Biochemist: The target is a SpoVT-AbrB domain-containing protein from Methanosarcinaceae.

Target sequence: MIPAFSIDEKVRAYIRKSGKDFRLSTSPDGPVLLPIEEISPKSSDIKILIGSNILYVSKLQAKYIKKIDWPMVERYLNSSGESKA

Starting minibinder: MSRKLLERKIKMLRKIGKKHGFDKIQVNHGERFLRKIAAAKNPKKEKEDFIEWALVIFDEETQKDLFKILQ

Structural biologist: All the structures and outcomes we discuss are computed predictions, not experimental measurements.

Biochemist: What do F33→Y and K36→V do together in the binder's second helix?

Structural biologist: They are predicted to be very harmful. Originally, F33 rests against the target's S27 and P28, and K36 hydrogen-bonds to that proline's backbone. The mutant has no reliable placement, and neither edit can be blamed alone.

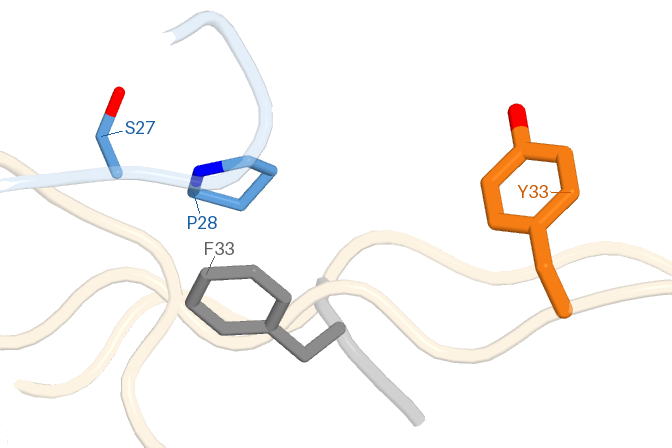
F33→Y is overlaid on the earlier pose, with the old side chain gray, the new one orange and target S27 and P28 blue. Each close-up shows one of several predicted models, with close polar atoms joined by dashes; only those that persist from model to model count as bonds in the text.

Biochemist: And R32→M, in the same helix?

Structural biologist: Predicted binding diminishes sharply. The arginine lies against target P28 and forms a salt bridge with target D29, whereas the mutant cannot be placed confidently. Methionine is long but uncharged, so the charge may matter.

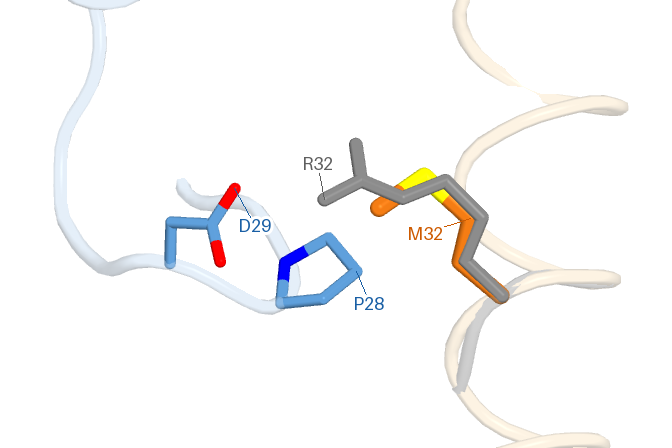
R32→M is overlaid on the earlier pose beside target P28 and D29.

Biochemist: What about K36→R with L55→R, in the second and third helices?

Structural biologist: The pair is predicted to be harmless, without improving on the start. R36 keeps the backbone hydrogen bond to target P28 and also leans against it. Position 55 trades packing against target L60 for a backbone hydrogen bond to target K42, and binder I57 gains one to target R23. These changes may cancel out.

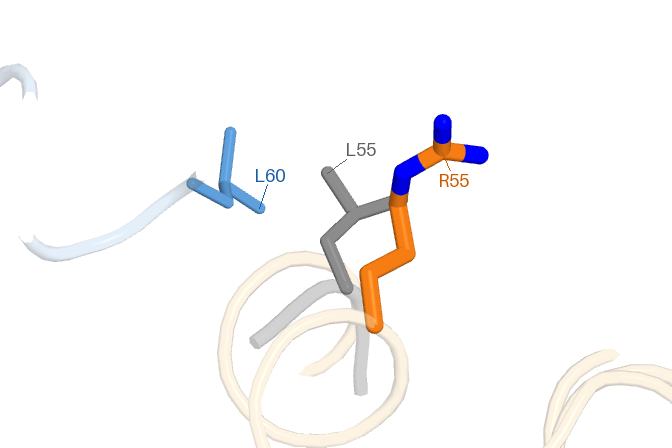
L55→R is shown with target L60.

Biochemist: How does R32→F fare?

Structural biologist: It is predicted to be very harmful, leaving the pose uncertain. A ring could in principle cover target P28, but like methionine it cannot replace the salt bridge to target D29.

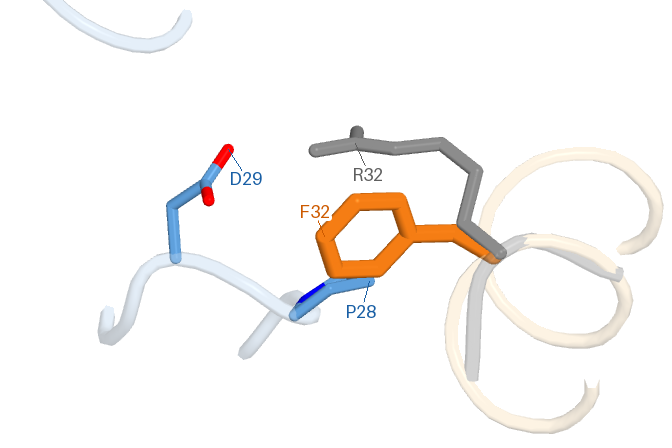
R32→F is laid onto the earlier pose near target P28 and D29.

Biochemist: And F33→I alone?

Structural biologist: That is expected to diminish binding greatly, and no dependable pose emerges. Branched isoleucine probably cannot reproduce the flat face that phenylalanine offers the target's S27 and P28.

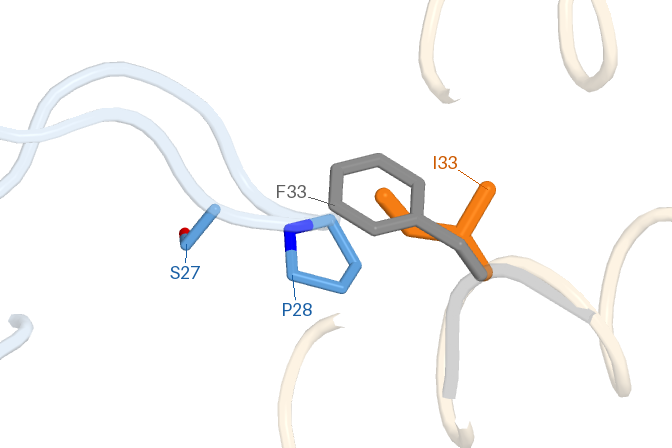
F33→I is superimposed on the earlier pose with target S27 and P28.

Biochemist: What happens with E52→P, in the third helix?

Structural biologist: The prediction is a large loss of binding. The glutamate touches and hydrogen-bonds to target Y64, while the mutant's placement is unclear. Proline removes that side chain and, lacking a backbone amide hydrogen, may distort the helix.

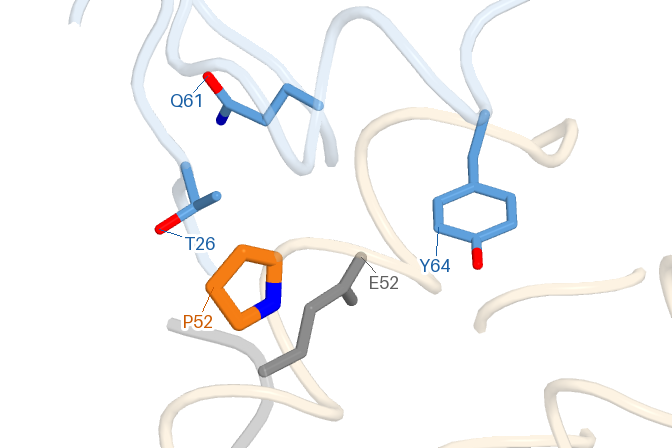
E52→P appears with target T26, Q61 and Y64.

Biochemist: And E52→K with V56→S, a turn farther along?

Structural biologist: Together they are predicted to be very harmful, with no trustworthy pose. V56 normally sits against target L60 and Q61, and serine offers less nonpolar surface. Lysine reverses the charge beside target Y64. Either edit could be responsible.

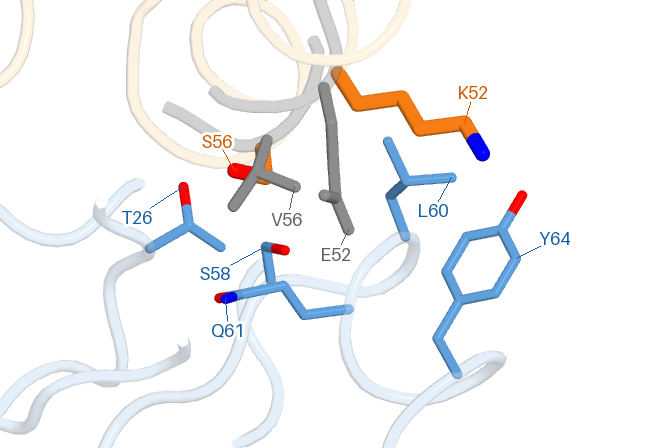
V56→S and E52→K are shown with target T26, S58, L60, Q61 and Y64.

Biochemist: What does I57→D do at the end of that helix?

Structural biologist: It is predicted to boost binding greatly, and this mutant becomes the running best. Isoleucine contacts target S25 and I39; aspartate keeps the I39 contact and hydrogen-bonds to the serine. That polar partnership may explain the gain, even though binder D23 now sits near the like-charged target E38.

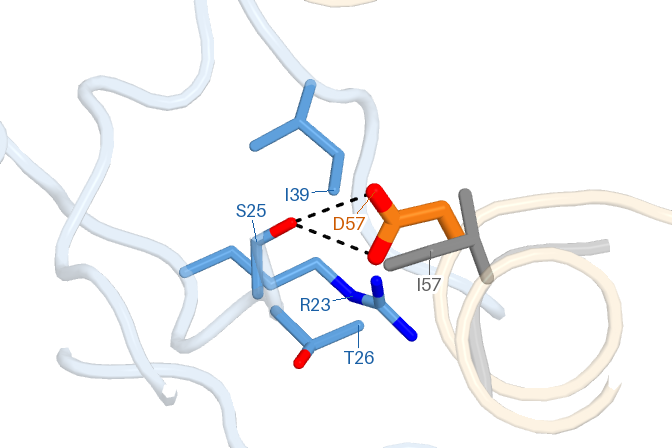
I57→D is shown among target R23, S25, T26 and I39.

Biochemist: With D57 carried forward, what about I25→Y in the second helix?

Structural biologist: Modelled binding falls steeply. In the running best, isoleucine touches target E38, while tyrosine also reaches target L34 and Y76. The added contacts don't explain the loss, though the bulkier ring may fit awkwardly.

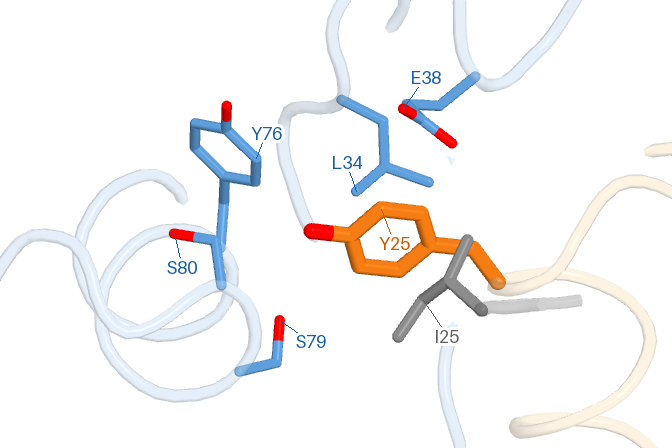
I25→Y appears with target L34, E38, Y76, S79 and S80.

Biochemist: And H29→T, a turn along?

Structural biologist: This edit is predicted to be very harmful. Histidine lies against target S27 and P28, but threonine only grazes target T26 and P28, and binder D23 stops packing against target E38. Threonine seems too short to cover this loop.

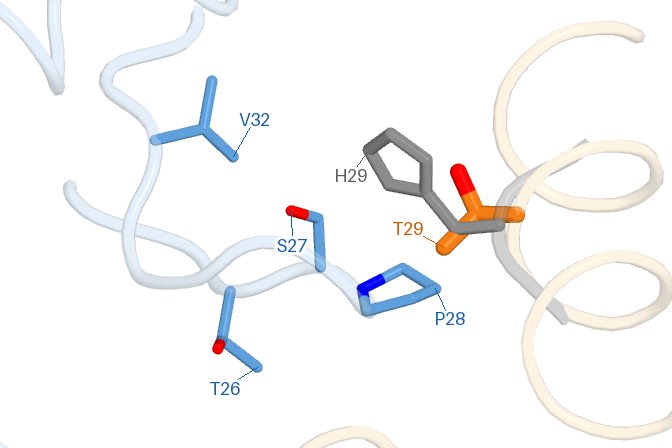
H29→T is shown beside target T26, S27, P28 and V32.

Biochemist: How about R32→V with D57→Y?

Structural biologist: Binding is predicted to diminish greatly, and the pose is unresolved. The edits remove the side chains that form the salt bridge to target D29 and the hydrogen bond to target S25. The loss fits the other R32 mutants, but tyrosine's share is unknown.

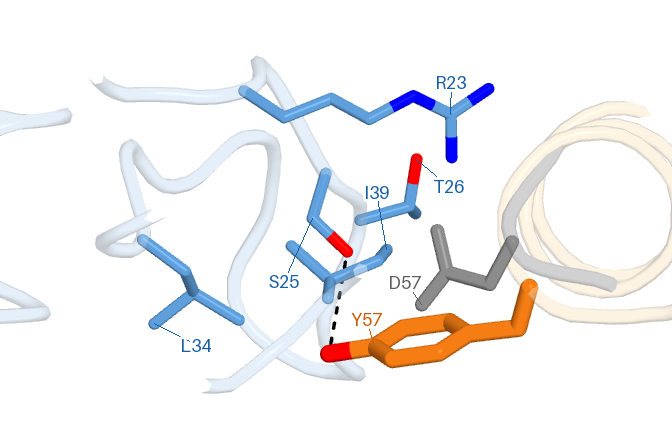
D57→Y appears with target R23, S25, T26, L34 and I39.

Biochemist: And H29→L with D57→V?

Structural biologist: The predicted effect is neutral, so the running best stays. L29 keeps target S27 but loses P28, and V57 keeps target I39 without the hydrogen bond to S25. Elsewhere, binder Q26 hydrogen-bonds to target E38's backbone, binder E52 meets target L60, and binder W53 leaves target T26. The new contacts may compensate, so aspartate is apparently not indispensable.

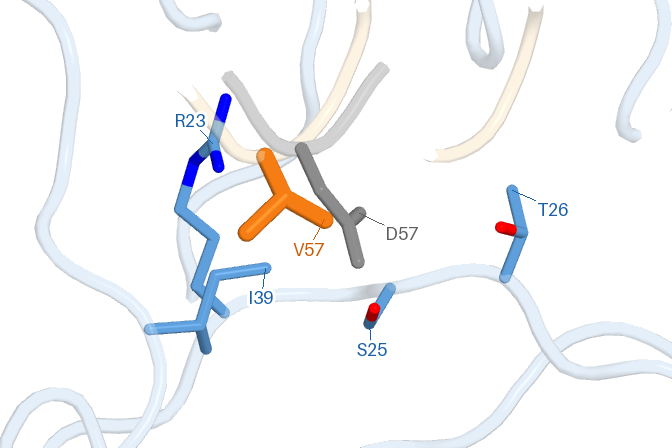
D57→V is shown with target R23, S25, T26 and I39.

Biochemist: What about M12→K in the first helix, with D23→T in the following loop?

Structural biologist: They are predicted to be helpful, and both enter the running best. Position 12 has no lasting target contact either way. Threonine removes a negative charge beside target E38, stays against that residue and hydrogen-bonds to its side chain and backbone. Binder I25 also picks up target L34 and Y76. Relieved repulsion is plausible, but no mutant separates the edits.

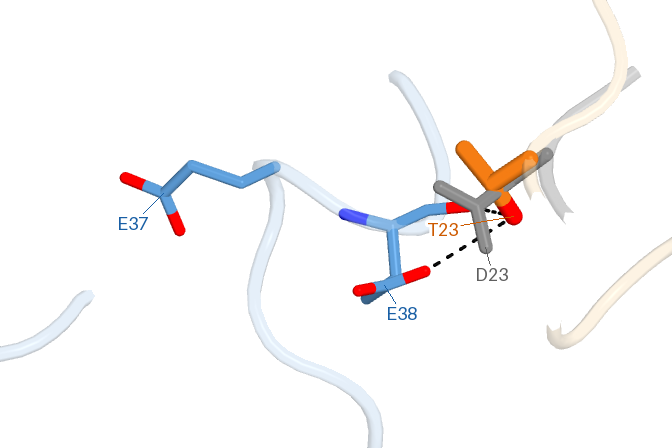
D23→T appears beside target E37 and E38.

Biochemist: On that background, what does E52→Y do?

Structural biologist: It boosts predicted binding and is carried forward. Here the glutamate only hydrogen-bonds to target Y64, whereas tyrosine nestles against target T26, L60 and Y64. A broad ring probably suits this partly nonpolar patch. Binder D57 also gains a salt bridge to target R23.

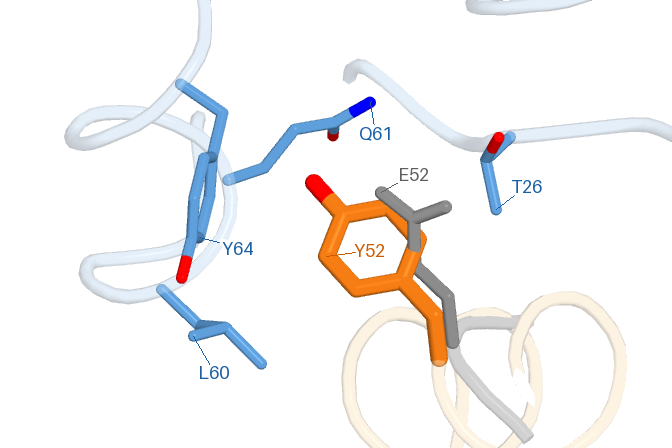
E52→Y is shown among target T26, L60, Q61 and Y64.

Biochemist: And F33→H, back in the second helix?

Structural biologist: It is predicted to be harmless, but isn't kept. Histidine retains target P28 and loses S27, while binder K36 gains a salt bridge to target D29 and binder V56 touches target T26. Given the isoleucine result, a flat ring may be what counts.

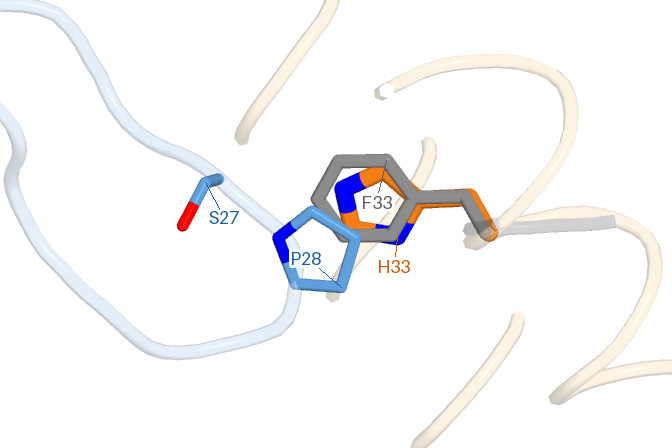
F33→H appears with target S27 and P28.

Biochemist: How does W53→V fare in the third helix?

Structural biologist: The edit is predicted to be very harmful. Tryptophan rests on target T26, and the mutant has no convincing placement. Much smaller valine may leave a gap at the interface or within the binder.

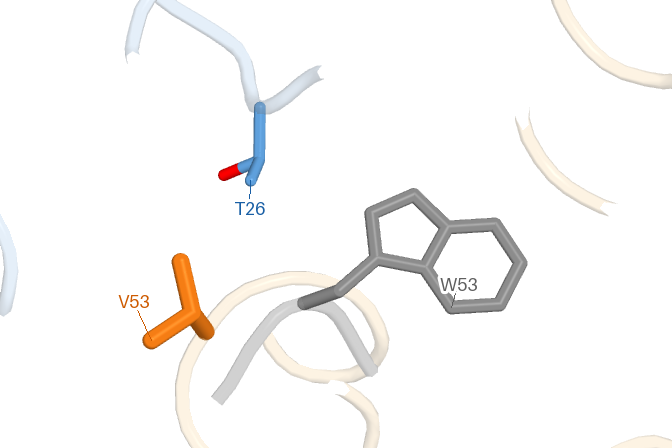
W53→V is shown beside target T26.

Biochemist: What about H29→F with F67→L, the latter in the fourth helix?

Structural biologist: Predicted binding is about the same, so neither is kept. F29 preserves histidine's contacts with target S27 and P28 and adds target T26 and V32. Binder V56 also reaches that threonine, while position 67 has no consistent target contact before or after.

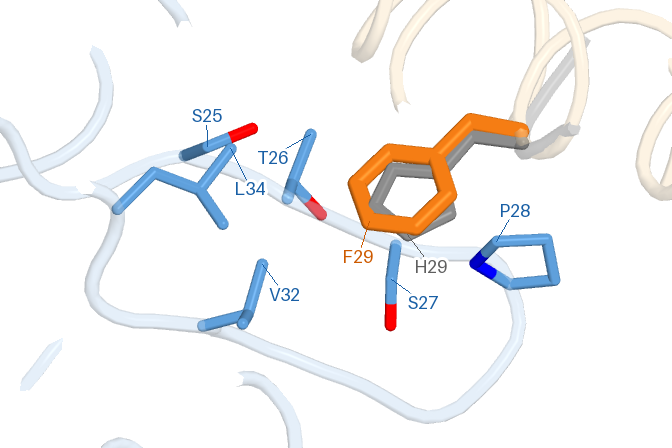
H29→F appears with target S25, T26, S27, P28, V32 and L34.

Biochemist: And H29→F with I10→L, in the first helix?

Structural biologist: This pair is also predicted to be harmless, and the running best stands. F29 makes the same wider contacts, and neither residue at position 10 steadily engages the target. Covering more of this loop seems to add little.

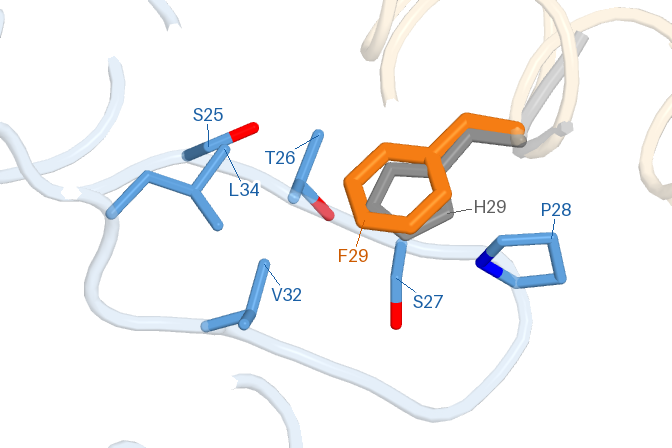
H29→F is shown among target S25, T26, S27, P28, V32 and L34.

Biochemist: What does N42→D do, in the loop before the third helix?

Structural biologist: It is predicted to make little difference and isn't retained. Neither side chain holds a target contact, which probably explains why the charge is tolerated.

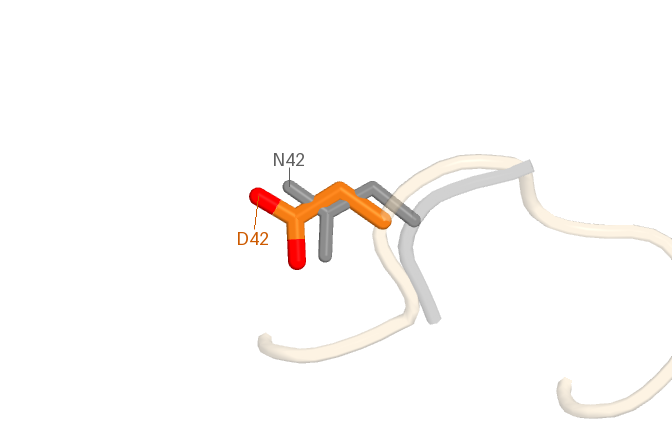
N42→D is shown with no target residue close enough to draw.

Biochemist: Which design is best overall?

Structural biologist: The one carrying M12→K, D23→T, E52→Y and I57→D. It has a confidently modelled interface and is predicted to bind far better than the start.

Its sequence: MSRKLLERKIKKLRKIGKKHGFTKIQVNHGERFLRKIAAAKNPKKEKEDFIYWALVDFDEETQKDLFKILQ

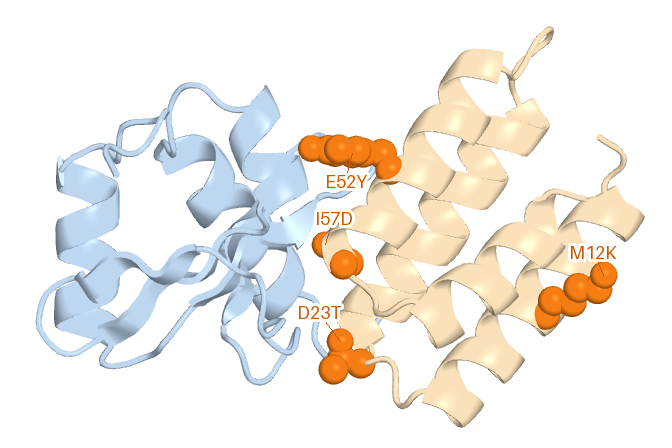
The final complex shows the target in pale blue and the binder in pale orange, with side chains changed from the start as orange spheres.

Biochemist: So what does this target want from a binder?

Structural biologist: Along the target's S27 to D29 loop, the predictions favor arginine at binder position 32, a flat ring at 33 and a long hydrogen-bond donor at 36. Position 29 appears to need some bulk: histidine serves, and leucine and phenylalanine are tolerated in paired edits.

On the binder's third helix, they favor tyrosine at 52 against target T26, L60 and Y64, tryptophan at 53, and aspartate at 57 facing target R23 and S25. Binder L55 and V56 cover target L60, and binder F58 makes a backbone hydrogen bond to target K42. Near target E38, the favored design has an uncharged hydrogen-bonding residue at 23 and isoleucine at 25.

The predictions argue against tyrosine at binder position 25, threonine at 29, nonpolar replacements at 32, isoleucine at 33, proline at 52 and valine at 53. They favor matching shape and charge over simply adding contacts.